User: The target is a YgiT-type zinc finger domain protein from candidate division NC10.

Target sequence: MKCDICGKNSAKVRRLTQPVGRDSSSFLVRNVPVVSCLSCGESYLTAETLKELERMRLHWRELTKQEKVPVATFVGAA

Starting nanobody, numbered sequentially: QVQLVESGGGVVQPGRSLRLSCAASGSIFSITKAGWYRQAPGKQRELVASINVRRGETNYADSVKGRFTISRDNSKNTMYLQMNSLKPEDTAVYYCYALVRLLDFFIFNFKVPYWGQGTQVTVSS

This is the structural model for those sequences.
């Protein structure tokens, strides 16, 4: 597909799991389409994807299920 | 809500200069990359110039190297394209773009591209 940044026909959609939100109100979204260009190396979200993520953030309580995730805490000085 | 607004286009004679401006406004955390594309009638949109904001690296299309210069004013979120020695083949609608991290939306290592409405540049006798 055509890259929105460099204009070359070398972009692919990759489906990734991404955290959305901040701190205690964050949640994971699976299958997020991320456009990645093999020519210029940029990765970006389309406007359609951003709009959907914003909708999901507003309605996250209704749209999410609780799942177990391994969690580590960084220990050490910055 | 990010908006890009171009200005500075017009009609000029060959050999003259124009300076395009692109002002960015809205809920911007940072601009990571910005640049200019152009599209002539019946042709595909082509990259003219770009700048990687963090590295300061610039790139130009071969057809404009040595004639066009991209620059930024970080304090105003404004980008410029200085176009010298204009030729009839530079006639096109010029679009600015910016790859933006949004202030109110936080996804690690992802950016959103925004485009201006375009400004016409016509180079003719």
């Amino acid at each position: 597909m055509k890259c929105d940044i460099c204009g070359k026909n070398s972009a692919k959609v990759r489906r990734l799991t991404q955290p959305v939100g901040r701190d205690s109100s964050s949640f994971l979204v699976r299958n997020v389409p991320v456009v990645s260009c093999l020519s210029c190396g940029e990765s970006y979200l389309t406007a359609e994807t951003l709009k959907e993520l914003e909708r999901m953030r507003l309605h996250w309580r209704e749209l999410t299920k609780q799942e177990k995730v391994p969690v580590a805490t960084f220990v050490g000085a910055a | 809500q990010v908006q890009l607004v171009e200005s500075g286009g017009g009609v000029v004679q060959p050999g003259r200069s124009l300076r395009l401006s692109c002002a960015a406004s809205g809920s911007i955390f940072s601009i990571t990359k910005a640049g200019w594309y152009r599209q002539a009638p019946g042709k595909q949109r082509e990259l003219v110039a770009s700048i990687n904001v963090r590295r300061g690296e610039t790139n130009y299309a071969d057809s404009v190297k040595g004639r066009f210069t991209i620059s930024r004013d970080n304090s105003k979120n404004t980008m410029y394209l200085q176009m010298n020695s204009l030729k009839p083949e530079d006639t096109a609608v010029y679009y600015c773009y910016a790859l933006v991290r949004l202030l109110d939306f936080f996804i690690f290592n992802f950016k959103v591209p925004y485009w201006g409405q375009g400004t016409q540049v016509t180079v003719s006798s």

Reply: Every structure and effect described here is computed, not measured.

User: Does the binder candidate P113→W/F108→I increase binding, decrease it or leave it unchanged?

Reply: Predicted binding decreases. In CDR3, P113 rests against target I5 and Y44, while F108 only grazes Q18 and P19. Tryptophan may be too bulky at 113, but the candidate has no reliable pose to confirm that.

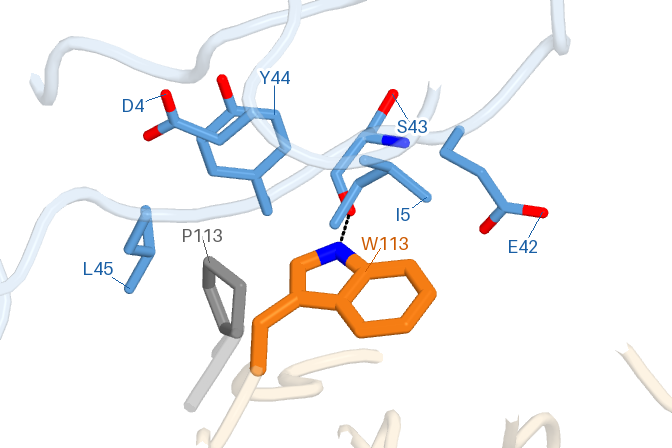
P113→W near target I5 and Y44, with the old side chain gray, the new orange and target residues blue. Only one of the repeated predictions is pictured each time, with dashes for its possible hydrogen bonds; the description keeps to bonds found in a majority of the models.

User: Does L99→F/D104→R/F108→W weaken or strengthen the association?

Reply: Neither, as predicted. In the template, the best design so far, L99 lies against target I5 and E42, and D104 makes a backbone hydrogen bond with target R57. The candidate's placement is uncertain, so these contacts may or may not survive.

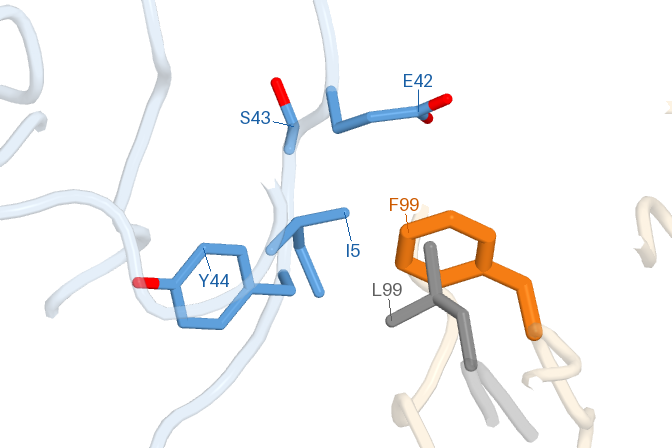
L99→F near target I5, E42 and Y44.

User: Would Y97→T/K111→I lose grip on the target?

Reply: Yes, its predicted grip loosens. Y97 covers target I5, and K111 forms a salt bridge with target E42. No dependable pose emerges, but threonine offers less surface and isoleucine has no charge, so either could be responsible.

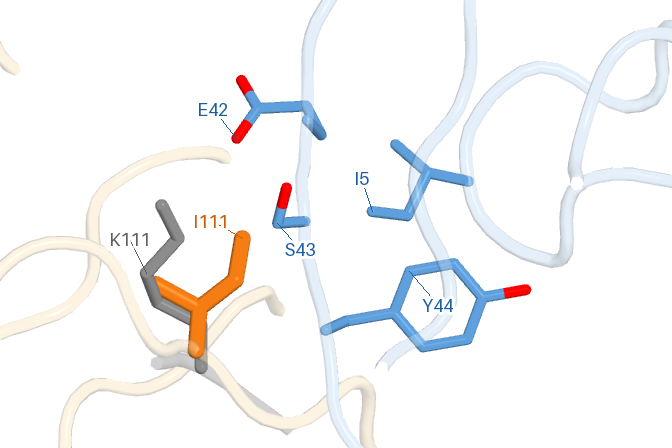
K111→I near target E42 and S43.

User: My colleague thinks L99→R/L103→T binds more poorly than the template. Is that true?

Reply: The prediction agrees. L103 has no consistent contact, whereas L99 touches hydrophobic target I5, which may tolerate a charged neighbor poorly despite the nearby E42. The new pose is unresolved.

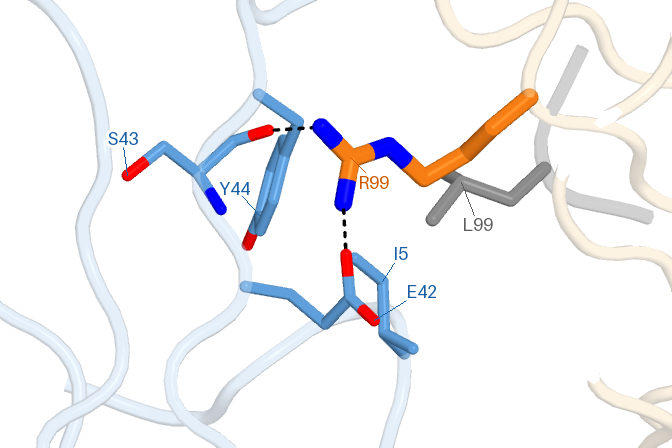
L99→R near target I5 and E42.

User: Should I expect I107→L/K111→W to leave binding intact or change it?

Reply: Expect a change for the worse. I107 only brushes target P19, L45 and L53. Tryptophan cannot keep K111's salt bridge with target E42, a plausible cost, though the model cannot place this candidate.

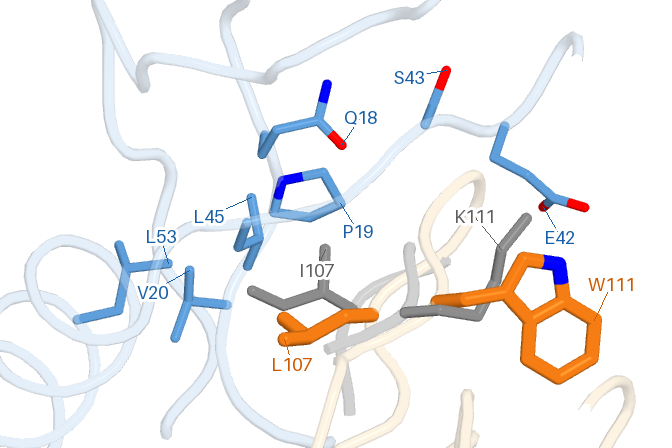
K111→W and I107→L with target P19, E42, L45 and L53.

User: How would you classify the effect of K33→R/L102→F/I107→A?

Reply: Predicted binding is about unchanged. In CDR1, R33 preserves the salt bridge to target E42. F102 touches target L50 less than leucine does, while A107 settles against P19 and bonds to the G21 backbone. Gains and losses may cancel.

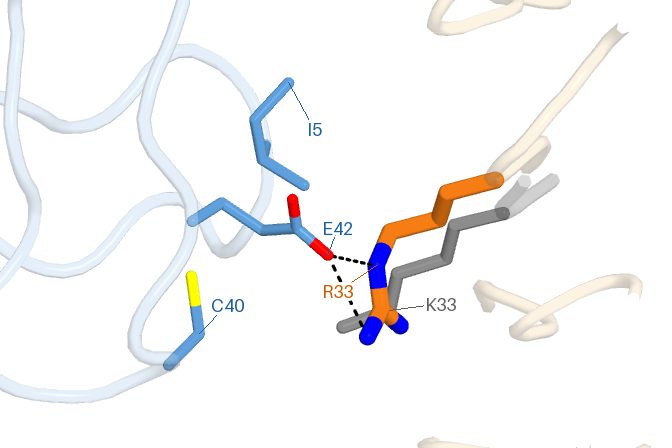
K33→R near target I5, C40 and E42.

User: Does K33→I/P113→L weaken or strengthen the association?

Reply: It greatly strengthens the predicted association, and becomes the template. I33 gives up the salt bridge but still touches target I5 and E42. L113 lies against target D4 and Y44 and adds backbone hydrogen bonds with L45 and A47. Unlike proline, leucine has a backbone NH to donate, which may explain the gain, although neither replacement is tested alone.

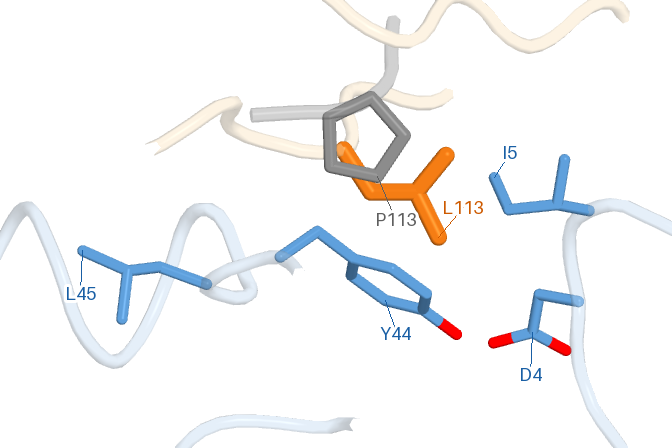
P113→L with target D4, Y44 and L45.

User: Would F105→G/L113→Q lose grip?

Reply: Yes, the predicted grip loosens sharply, with no reliable pose. F105 has no consistent contact in this template, though glycine could make the loop floppier. Polar glutamine may also be a poor substitute for leucine against target Y44.

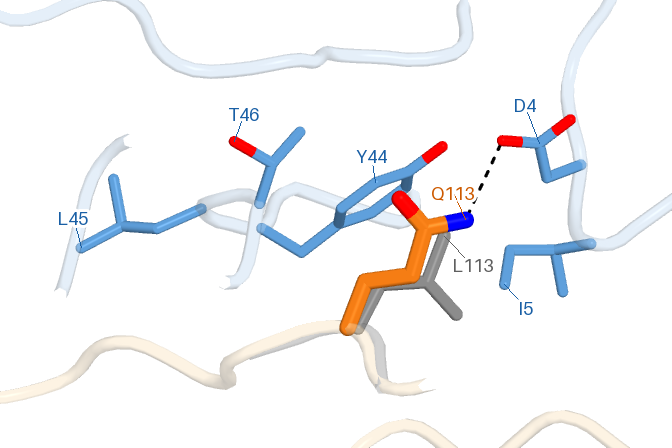
L113→Q near target D4 and Y44.

User: My colleague expects poorer binding from L99→M/F106→Y/L113→Y. Do you agree?

Reply: Yes, far poorer in the prediction. In the template, L99 and L113 both touch target Y44, and F106 fills a patch formed by target V20, G21, L50, E54 and R57. The tyrosines may not fit, but the pose is too uncertain to tell.

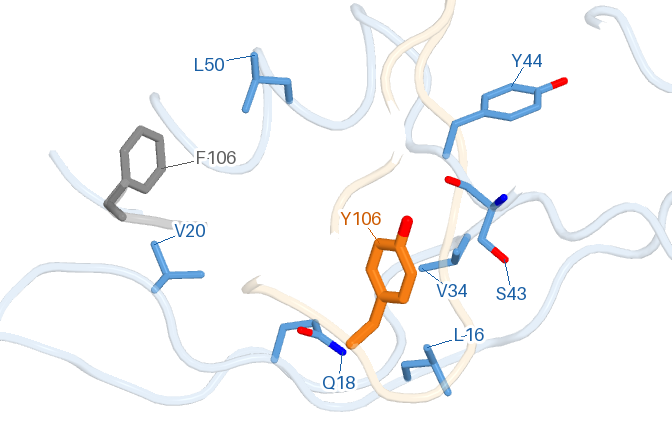
F106→Y, with the candidate overlaid on the template's pose, showing target Q18, V20, V34 and L50.

User: Should I expect F106→P/K111→H to leave binding intact?

Reply: No, expect it to worsen. Both positions keep their backbone bonds, but P106 loses target V20, L50 and E54, touching only G21, R22 and R57, and H111 loses the salt bridge to target E42. The side chains therefore seem to matter too.

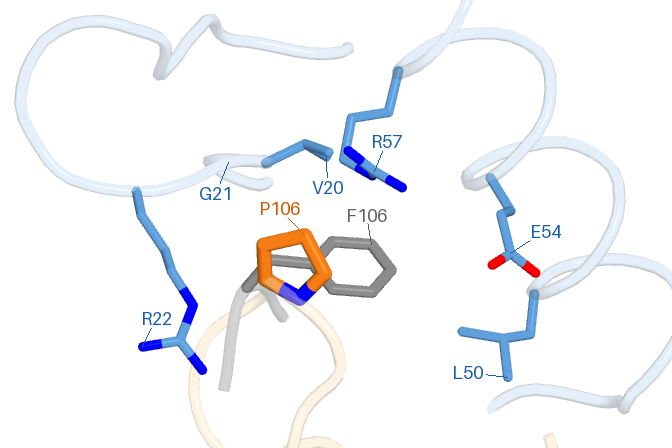
F106→P with target V20, G21, R22 and L50.

User: Is binding increased, decreased or unchanged with I107→L/V112→Y?

Reply: Greatly decreased, by prediction. Position 107 touches target L50 either way. Y112 keeps target L45 and L50 but loses A47, as does the binder's Y114. A large ring probably fits poorly where valine sits.

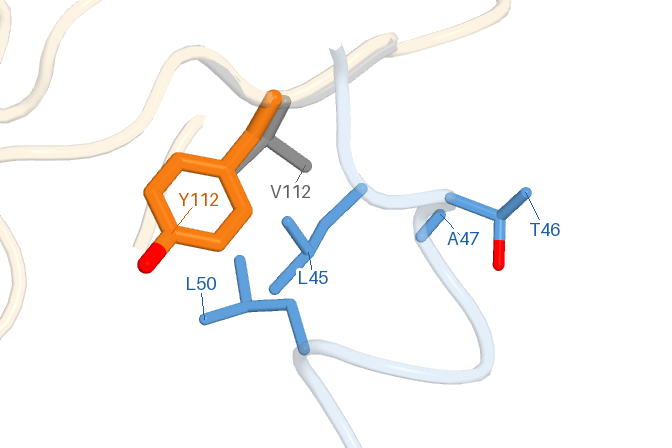
V112→Y with target L45, A47 and L50.

User: Does F110→M/K111→I/L113→A weaken or strengthen the association?

Reply: It is predicted to weaken it severely. F110 covers target Q18, V34 and L45, and the candidate has no trustworthy pose. Removing K111's charge beside target E42 and shortening L113 beside Y44 are both possible causes.

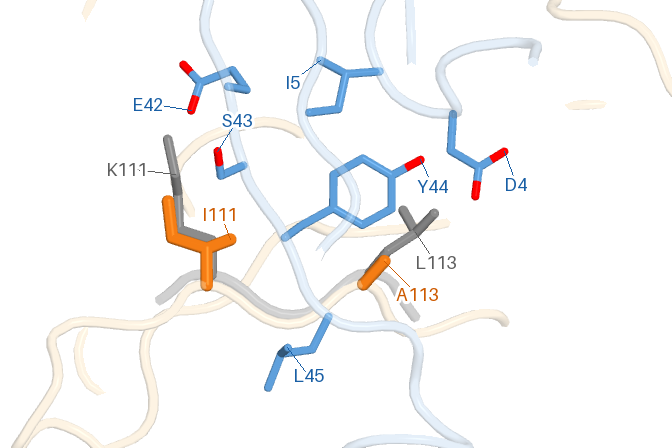
L113→A and K111→I with target D4, E42 and Y44.

User: Would F105→S/F106→I/F110→M lose grip?

Reply: No, its predicted grip tightens, making it the new template. I106 keeps the backbone bond to target G21 and adds L53 to its contacts. M110 trades target Q18 for Y44, keeping V34 and L45, while S105 just brushes R22. Aliphatic side chains may fit these surfaces better than rings, but the credit cannot be divided.

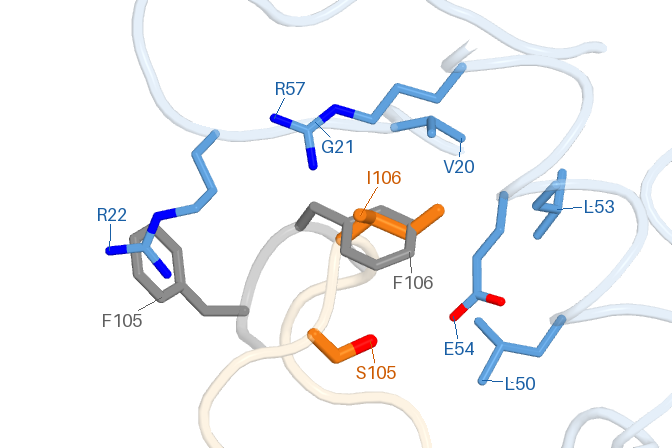
F106→I and F105→S with target V20, R22, L50 and L53.

User: Is my colleague right that I33→R/I107→V binds more poorly?

Reply: No, it is predicted to bind more strongly, and takes over as the template. R33 restores a salt bridge to target E42 while still touching I5. V107 keeps target L45 but loses V20 and L53. The charge pair is a plausible source of the gain, though it is not isolated.

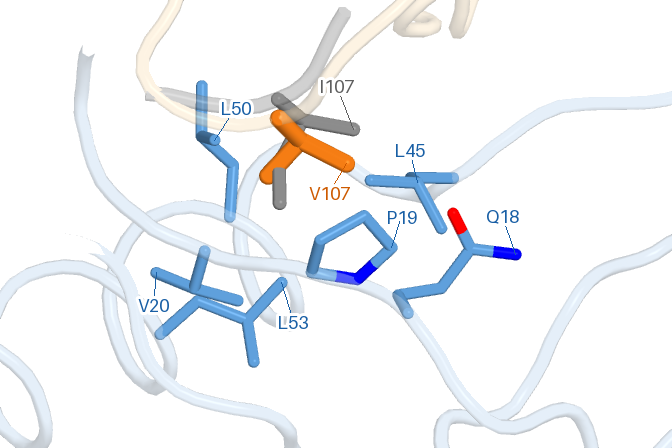
I107→V with target V20, L45 and L53.

User: Will Y97→K/D104→Y/L113→V leave binding intact or change it?

Reply: Expect a large change for the worse. K97 keeps target I5 and gains D4, but V113 loses D4. Two salt bridges also disappear, binder D104 with target R22 and framework R45 with target D4, which probably contributes.

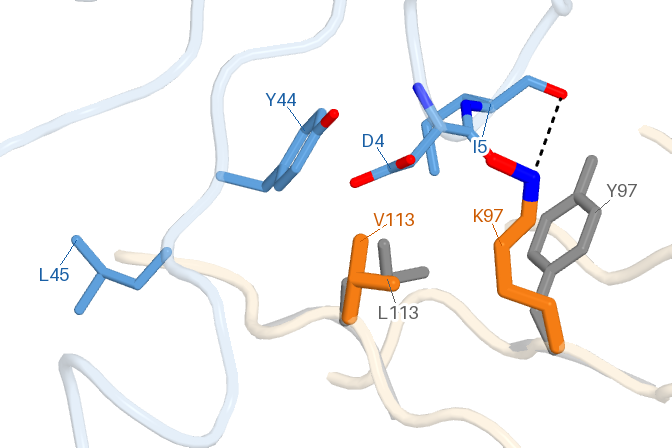
L113→V and Y97→K with target D4, I5 and Y44.

User: How do you classify L99→F/L102→F?

Reply: As a large predicted decrease. F102 gains contact with target L50, but F99 swaps target E42 for D4, and binder R33 loses its bridge to E42. Each replacement appears in an earlier neutral candidate, so any crowding seems to depend on the surrounding residues.

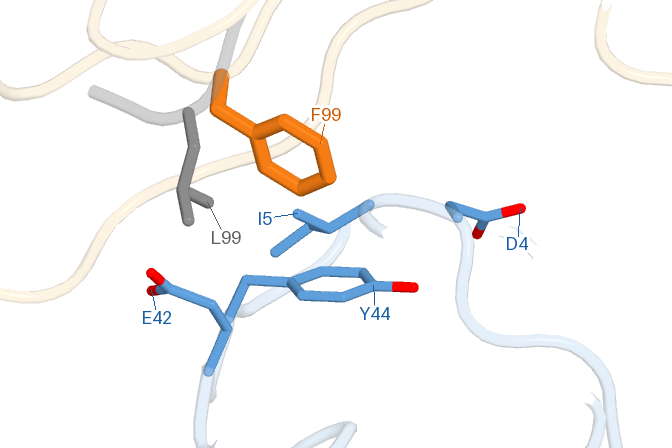
L99→F with target D4, I5, E42 and Y44.

User: Does Y97→N/I106→L weaken or strengthen the association?

Reply: It weakens it in the model. L106 reproduces isoleucine's contacts. N97 bonds to the target D4 backbone but leaves I5, and binder R45 loses its bridge to D4, so position 97 looks the likelier cause.

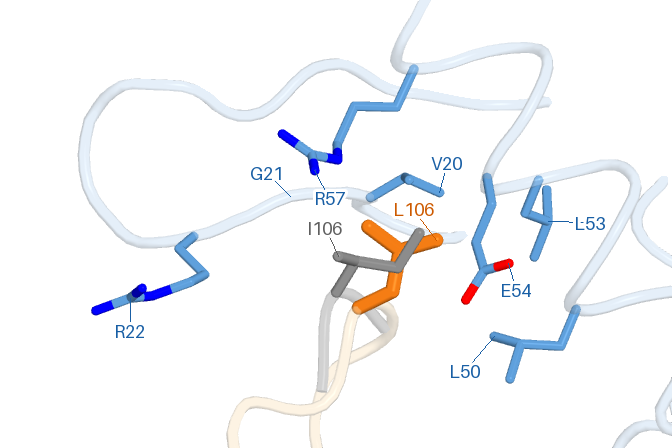
I106→L with target V20, L50, L53 and R57.

User: Would Y97→H/D104→W/V112→W lose grip?

Reply: Yes, the predicted grip loosens greatly. H97 scarcely reaches target I5, and W104 touches target R22 without a salt bridge. W112 loses target A47, and binder L113 loses its backbone bond there, again suggesting limited room at 112.

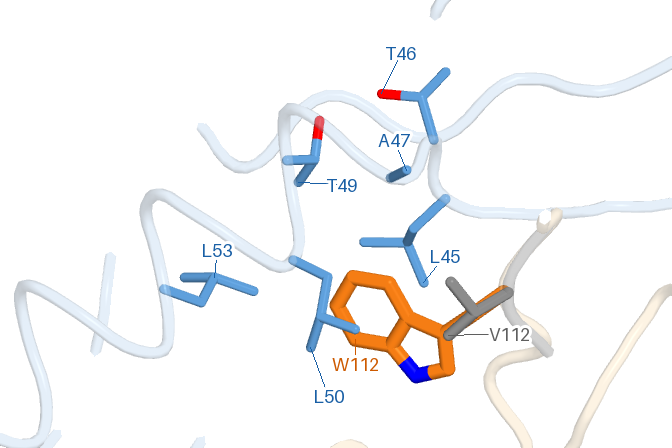
V112→W with target L45, A47 and L50.

User: My colleague says R33→I/L113→D binds more poorly than the template. Does it?

Reply: Yes, it is predicted to be much weaker. D113 keeps its backbone bonds but puts a negative charge beside target D4, which likely repels it. I33 forfeits the bridge to target E42, and binder D104's bridge to target R22 also goes.

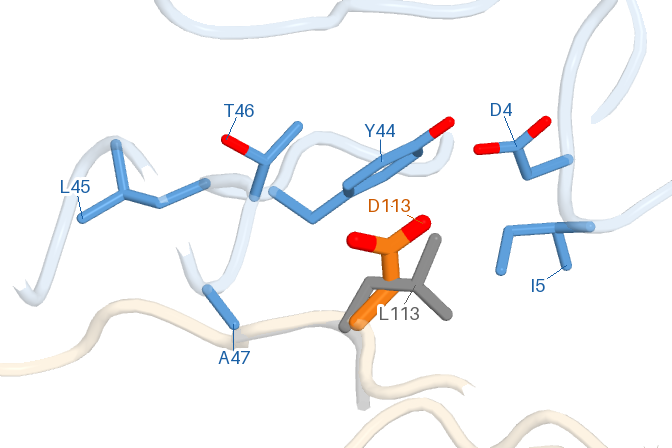
L113→D with target D4, Y44, L45 and A47.

User: Which design is best overall, and what does this target want?

Reply: The best carries K33→R/F105→S/F106→I/I107→V/F110→M/P113→L relative to the start. Its modelled interface is confident, and its predicted binding is far stronger.

Final sequence: QVQLVESGGGVVQPGRSLRLSCAASGSIFSITRAGWYRQAPGKQRELVASINVRRGETNYADSVKGRFTISRDNSKNTMYLQMNSLKPEDTAVYYCYALVRLLDSIVFNMKVLYWGQGTQVTVSS

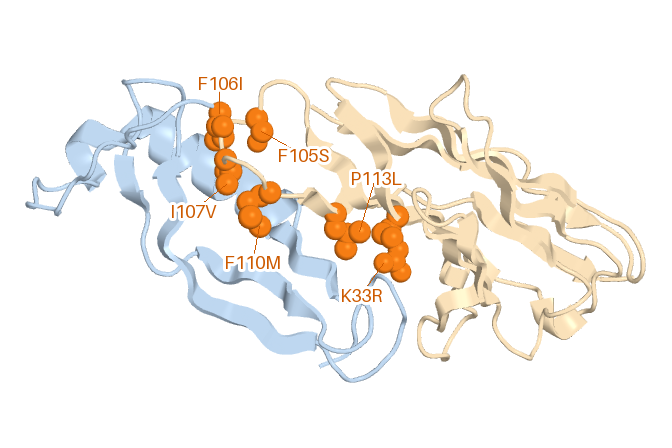
The final complex, with the target pale blue, the binder pale orange and side chains differing from the start as orange spheres.

The predictions favor a CDR3 whose K111 and L113 pair with the target backbone at L45 and A47, with leucine at 113 against target D4 and Y44. They favor moderately sized hydrophobic side chains elsewhere too: I106 on target V20, L50 and L53, M110 on V34, Y44 and L45, V112 on L45, A47 and L50, and L99 on I5 and Y44. Binder Y97 both covers target I5 and bonds to its backbone.

Around this core, they favor complementary charges: binder R33 and K111 with target E42, binder R45 with target D4, and binder D104 with target R22.

Since replacements come in groups, individual effects remain inferences. The pattern argues against large rings at 112 or 113, small, polar or acidic side chains at 113, proline at 106 or 113, and giving up Y97 or K111.